# Mutating a minibinder against phosphoserine phosphatase

The target was phosphoserine phosphatase from Thermus thermophilus: MKLLLLDLDDTLLQDLPVSRAVLEDLGRKAGVEGFFARVKARAEALFREAPFYPWAEAIGHSALEALWARYSTPGLEALAAWAGPFRERVFREALEEAGGAPERARELAEAFFRERRRYPLYPEAEAFLAEARRRGLALALLTNGVPDLQREKLVGAGLAHHFSLVLISGEVGIGKPDPRLFRMALCAFGVAPEEAAMVGDNPQKDVRGARLAGVRAVWVDRGLRPEDPEASPDLRVGDLREVFLAEAL

The starting design was a 67-residue minibinder: MSEKLEERIRRRHERQSERPPPAGGVFYVLVRNRKTGELRWMRYDDYRDVFLAYYIVDFVSLPEDED

Co-folded model of the target and the binder:
Amino acid sequence: MKLLLLDLDDTLLQDLPVSRAVLEDLGRKAGVEGFFARVKARAEALFREAPFYPWAEAIGHSALEALWARYSTPGLEALAAWAGPFRERVFREALEEAGGAPERARELAEAFFRERRRYPLYPEAEAFLAEARRRGLALALLTNGVPDLQREKLVGAGLAHHFSLVLISGEVGIGKPDPRLFRMALCAFGVAPEEAAMVGDNPQKDVRGARLAGVRAVWVDRGLRPEDPEASPDLRVGDLREVFLAEAL
Amino acid sequence: MSEKLEERIRRRHERQSERPPPAGGVFYVLVRNRKTGELRWMRYDDYRDVFLAYYIVDFVSLPEDED
Repeated sequence: MKLLLLDLDDTLLQDLPVSRAVLEDLGRKAGVEGFFARVKARAEALFREAPFYPWAEAIGHSALEALWARYSTPGLEALAAWAGPFRERVFREALEEAGGAPERARELAEAFFRERRRYPLYPEAEAFLAEARRRGLALALLTNGVPDLQREKLVGAGLAHHFSLVLISGEVGIGKPDPRLFRMALCAFGVAPEEAAMVGDNPQKDVRGARLAGVRAVWVDRGLRPEDPEASPDLRVGDLREVFLAEAL
Repeated sequence: MSEKLEERIRRRHERQSERPPPAGGVFYVLVRNRKTGELRWMRYDDYRDVFLAYYIVDFVSLPEDED
């Protein structure tokens, strides 16, 4: 084993749990129940109607991320202009559905935009990265999303110095599970597929993509994603502490 | 990009299905201009500044040029 390919969101840093916590707190302050689920559903429905949706789907940029992405990458000015009205509409419809006050939509959308900008690591993430370094493994980050948001997360979490290569799908133009993204990393490090492993929390993206590329697949099952019956992992773990215990690496 | 370097890139690219890429090499991408369709090779690091004008169609890694 010479190379680890690592996912970012909900593998190293907490992504979905933070969005949930912030939205549930905002919902409680707004006097409504189930606000995370309502906002998520509204964001997803309206995001599918966006003229940019095919591109967003191809690079794995999510509707929840669209609620707080700055879109400061040059060339994304149209998304930046679209984002405010999109966010206000999402929050307005979520409030209406919940029996809340729709006139608070702008306030809550802006609060989410500001309050979501937190990048807590999973507790074992730094120890895992230190152990990978101690073993002499090269590290590459393979992350789906828009470039400025994923770099904001990477820098904000203090993780940037760990990676020799960072492949962001919105920059490359190719997202997981497309095996070409994995093959790019293999090429960059000069390693065969059997000399690398992918570690990620998303079976539909990380496990499937690794299998398509002939790379060993380690699923970190955070309890946030269903299994993919068409893409079985070589190893399924409950957190990153278990990755090096299996001799498979 | 020099004619000599470009030829090295093309030769390595032609053989990459036959050989693993070199460890510690320089990572190049073959990109297509979105407007003109013209193909060119560039370093991946240079591509990141122009990904709005180009898209990646292929890639290769080449041993570092030690001048």

All structures and binding effects described here were predicted, and none was measured.

On the target, helical residues Met184, Cys187 and Ala188 formed a nonpolar patch leading into a loop at Gly190. Nearby lay Leu167, Glu171 and Val172, and farther along a loop carrying Thr73 and Gly75. Residues numbered above 67 always belong to the target. Each mutant was made from, and compared with, the best design so far, called the incumbent.

## The binder's helices and aromatic contacts

Changing Tyr47 to Val and Ile56 to Trp lowered predicted affinity. Binder Tyr47 had rested against target Glu171 and hydrogen-bonded to its backbone, while Ile56 had met Val172. The mutant could not be placed reliably. Valine has no hydroxyl and tryptophan needs far more room than isoleucine, so either mutation could have been responsible.

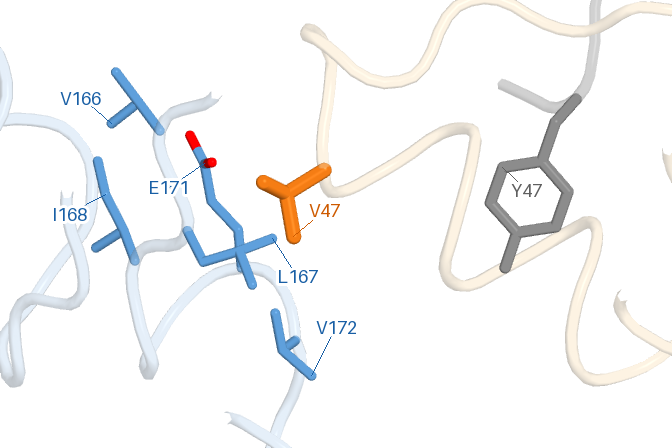
Tyr47 to Val near target Glu171 and Val172, with the old binder overlaid on the new pose, the old side chain gray, the new one orange and target residues blue. Each close-up shows one of several predicted models, with close polar atoms joined by dashes; the discussion ignores those that don't recur across predictions.

In silico, the mutant with Arg8 to Lys and Glu18 to Asp probably declined in affinity relative to the incumbent. Neither original residue had touched the target consistently, and no dependable pose emerged. Both mutations preserved charge, and the contacts offered no explanation.

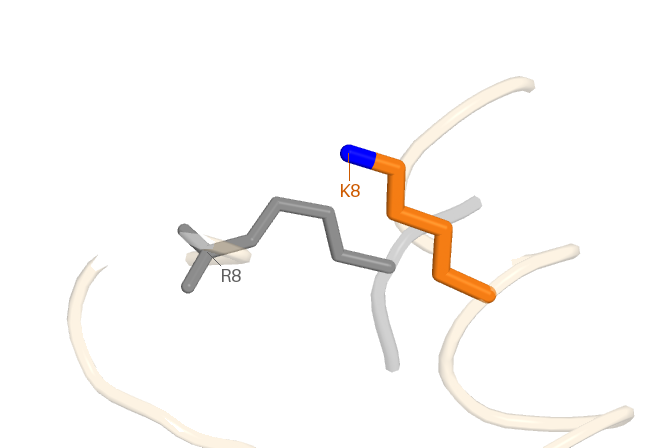
Arg8 to Lys, with no target residue near enough to draw.

For Phe27 to Met with Phe59 to Glu, the computed call was worse. From two binder strands, both rings had covered target Met184 and Cys187, with Phe27 also reaching Ala188 and Phe59 reaching Arg183. The new binding mode was uncertain. A carboxylate is costly to bury against a nonpolar patch, but that effect could not be separated from the loss of the ring at 27.

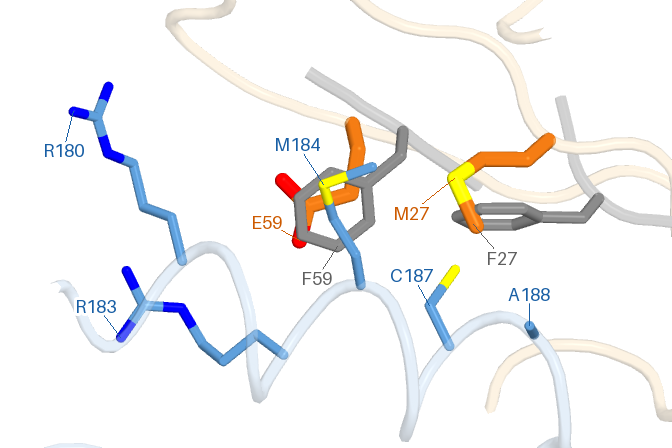
Phe27 to Met and Phe59 to Glu beside target Arg183, Met184, Cys187 and Ala188.

Mutating Phe51 to Arg reduced the binder's expected affinity. This loop phenylalanine had lain against target Thr73, Pro147 and Glu171, and the mutant had no convincing pose. Although arginine might have paired with Glu171, the result suggested that a flat, uncharged ring suited this surface better.

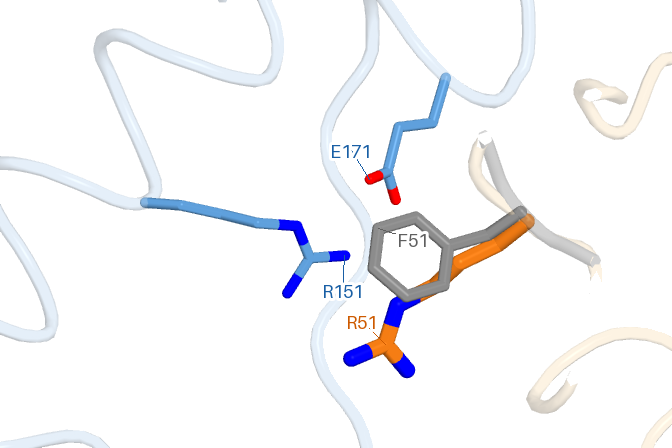
Phe51 to Arg, overlaid, with target Arg151 and Glu171.

## Around the target's Met184 and Ala188

The Phe59 to Trp mutant's modelled affinity was on par with the incumbent's. Tryptophan could plausibly have preserved some of the packing on target Arg183, Met184 and Cys187, but the pose was too uncertain to tell. The mutation was not kept.

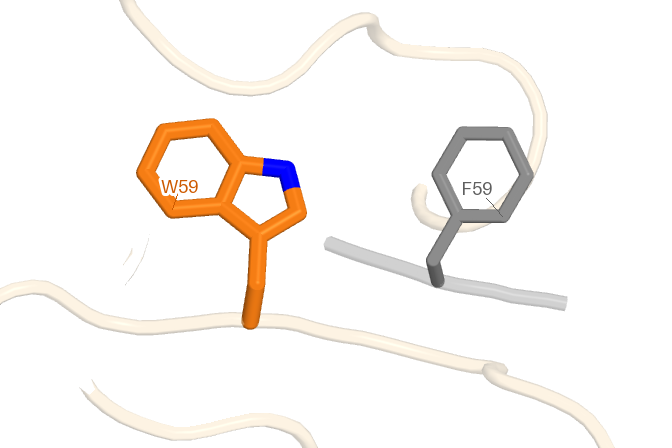
Phe59 to Trp, overlaid, with no target residue within drawing range.

On Phe27 to Trp, the predicted verdict was worse. Phenylalanine had fitted against target Met184, Cys187 and Ala188, whereas the mutant found no well-defined placement. The larger indole ring may have been too bulky to sit against that helix.

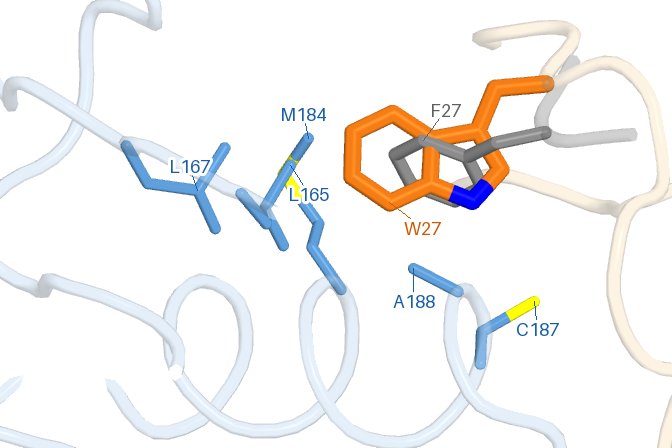
Phe27 to Trp among target Leu165, Leu167, Met184, Cys187 and Ala188.

Together, Phe59 to Met and Ser61 to Gly left predicted affinity about unchanged. The binder shifted, and both positions left target Cys187. Met59 lay against Leu165, Leu167, Met184 and Ala188, and both new residues made backbone hydrogen bonds with Ala188. Binder Arg12 also gained a hydrogen bond to the Phe189 backbone, and binder Ser17 to target Lys2 and Gly190. The new arrangement apparently only offset what was lost, and the starting design remained the incumbent.

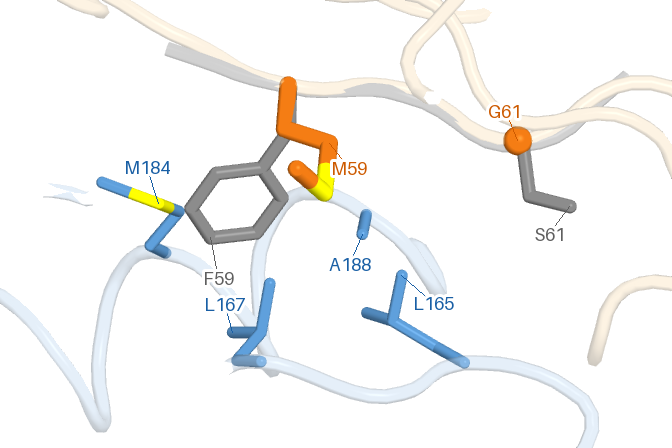
Phe59 to Met and Ser61 to Gly, overlaid, with target Leu165, Leu167, Met184 and Ala188.

## The binder's loops

With Gly25 to Val, computed affinity fell below the incumbent's. The glycine had only grazed target Ala188, and the mutant's placement was unreliable. A branched side chain may have blocked close approach, or disfavored a loop conformation that glycine adopts easily.

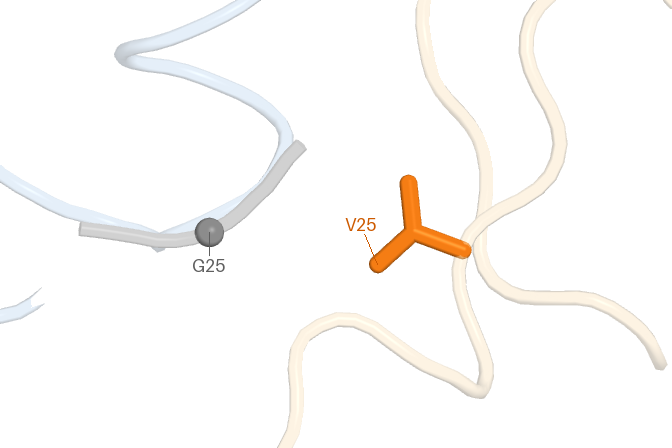
Gly25 to Val, overlaid, with no target residue close enough to show.

For Pro22 to Gln with Leu52 to Met, the prediction was far better. Pro22 had merely brushed target Phe189 and Gly190, but Gln22 formed a backbone-to-backbone hydrogen bond with Gly190. Met52 rested on Gly75, as leucine had. Replacing proline frees a backbone NH and loosens the chain, while flexible methionine may mold better to the backbone exposed at a glycine. Neither mutation could be credited alone, and both entered the new incumbent.

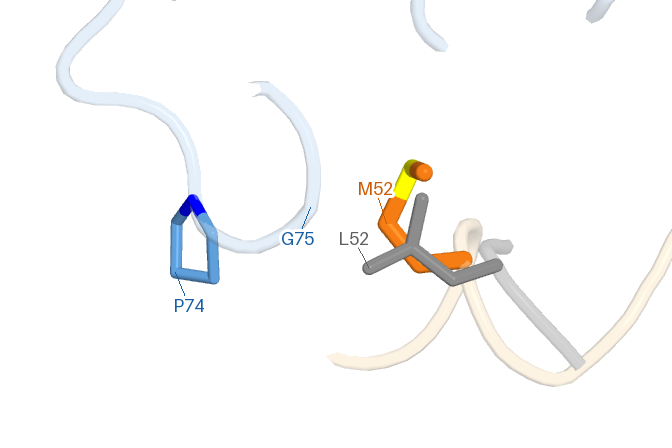
Leu52 to Met next to target Pro74 and Gly75.

## From the target's Val172 to Cys187

Changing Ile56 to Phe weakened predicted binding. The ring kept isoleucine's contact with target Val172 and added Gly173, Ile174 and Arg180, but the binder moved. Binder Tyr44 traded Leu165 and Leu167 for Met184, and Tyr47 lost its hydrogen bond to the Glu171 backbone. New packing by binder Pro21 on Cys187 and Ala23 on Phe189 seemingly did not compensate. A larger side chain can gain neighbors while displacing more useful contacts.

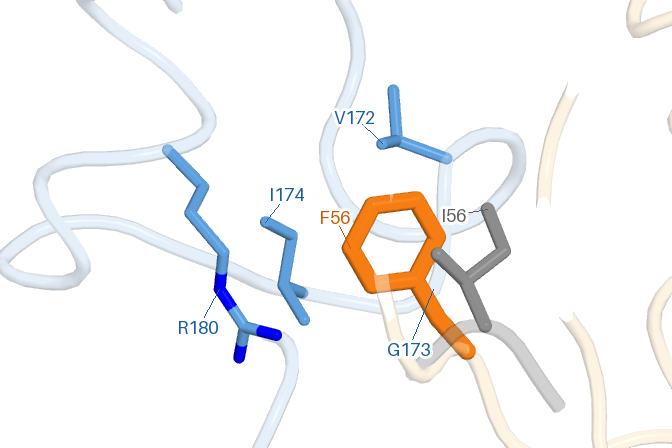
Ile56 to Phe, overlaid, with target Val172, Gly173, Ile174 and Arg180.

In silico, the mutant carrying Gln16 to Arg and Phe27 to Leu roughly matched the incumbent's affinity. Position 16 lost its faint contact with target Cys187, and Leu27 retained only Ala188. Meanwhile, binder Gly25 hydrogen-bonded to the Ala188 backbone, Tyr47 to the Val172 backbone, and Tyr44 exchanged Leu165 for Met184. The smaller leucine may have traded packing for a closer backbone approach. The pair was not carried forward.

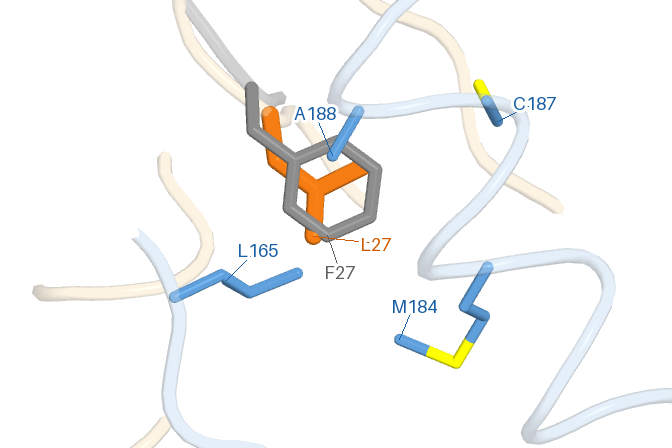
Phe27 to Leu beside target Leu165, Met184, Cys187 and Ala188.

For Tyr44 to Phe with Ser61 to Ala, the modelled call was no real difference. Phe44 still lay on target Leu165, Leu167 and Val172, and Ala61 on Cys187 and Ala188, while binder Tyr47 gained a hydrogen bond to the Val172 backbone. Each mutation removed a hydroxyl, suggesting that packing mattered more here than those polar groups. The incumbent stayed.

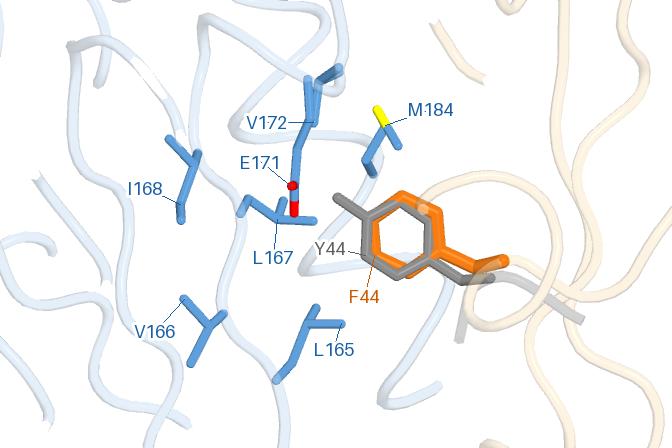
Tyr44 to Phe near target Leu165, Leu167, Val172 and Met184.

Combining Phe27 to Met with Phe59 to Trp lowered expected affinity. Both kept target Met184, but Met27 gave up Cys187 and Ala188 for Leu165, and Trp59 swapped Arg183 for Arg180. Binder Tyr44 lost Leu165, though it gained a hydrogen bond to Glu171, as Gly25 did to Ala188. Trp59 alone had been neutral in the starting design, which cast suspicion on methionine without isolating it.

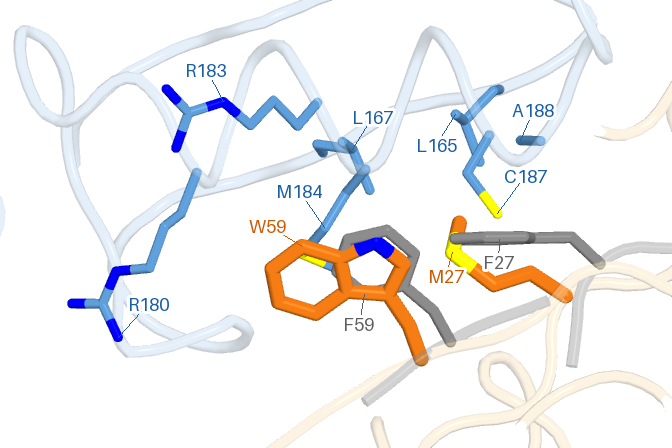
Phe27 to Met and Phe59 to Trp with target Leu165, Arg180, Met184 and Cys187.

## Beside the target's Gly190 loop

The Ala23 to Asn mutant's computed affinity was level with the incumbent's. Either residue only skimmed target Phe189 and Gly190, so the amide apparently found no partner. Binder Ser61 gained a hydrogen bond to the Cys187 backbone, but the mutation was not retained.

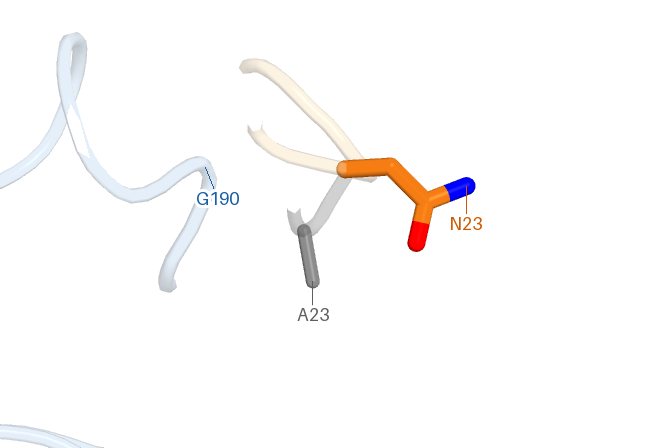
Ala23 to Asn, overlaid, near target Gly190.

On Gln22 to Asn with Phe27 to Leu, the predicted verdict was slightly better. Asn22 lost the backbone hydrogen bond with target Gly190, and Leu27 touched only Ala188. As in the earlier leucine mutant, binder Gly25 and Tyr47 gained hydrogen bonds to the backbones of Ala188 and Val172, and Tyr44 reached Met184. That recurrence suggested leucine encouraged the rearrangement, though the small gain belonged to the pair. This mutant became the incumbent.

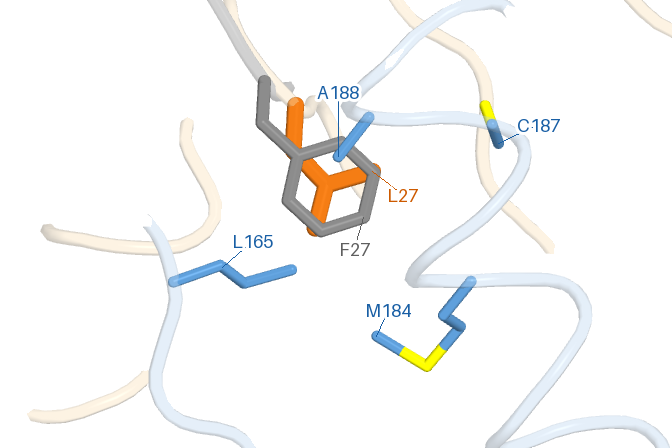
Phe27 to Leu with target Leu165, Met184, Cys187 and Ala188.

Mutating Asn22 to Tyr raised predicted affinity. Where asparagine had hardly reached target Gly190, tyrosine lay against Leu186 and Cys187. Binder Glu18 gained a salt bridge with Arg183, Pro20 met Pro193, and Leu27 added Cys187. The ring probably covered more of the helix's nonpolar surface and steadied the surrounding binder loop. The mutation was kept.

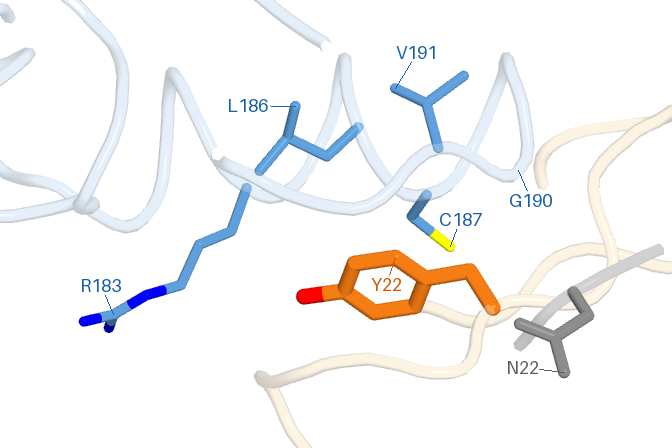
Asn22 to Tyr, overlaid, with target Arg183, Leu186, Cys187 and Gly190.

## The whole interface

The best design overall had this sequence: MSEKLEERIRRRHERQSERPPYAGGVLYVLVRNRKTGELRWMRYDDYRDVFMAYYIVDFVSLPEDED

It differed from the start by Pro22 to Tyr, Phe27 to Leu and Leu52 to Met, and was predicted to bind far better, with a confidently modelled interface.

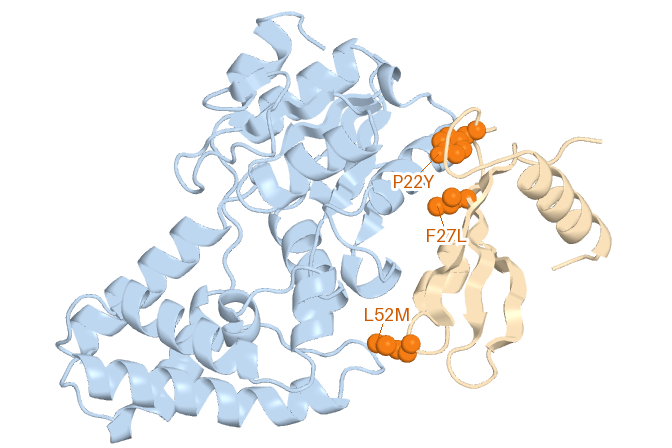
The final complex, with the target pale blue, the binder pale orange and side chains differing from the start as orange spheres.

The predictions favored nonpolar cover for the target helix from Met184 to Ala188: tyrosine at binder position 22, leucine or phenylalanine at 27, and a large hydrophobic residue at 59, with Gly25 close enough for a backbone hydrogen bond. Around target Leu167, Glu171 and Val172, they favored aromatic rings at 44 and 51, the compact Ile56, and probably the hydrogen-bonding Tyr47. Met52 on target Gly75 accompanied the largest predicted gain, though only alongside the removal of Pro22.

They disfavored extra bulk at 25, 27 and 56, arginine at 51 and, on the weaker evidence of paired mutations, methionine at 27, valine at 47 and glutamate at 59. Additional contacts alone did not ensure better predicted binding, particularly when the binder shifted to make them.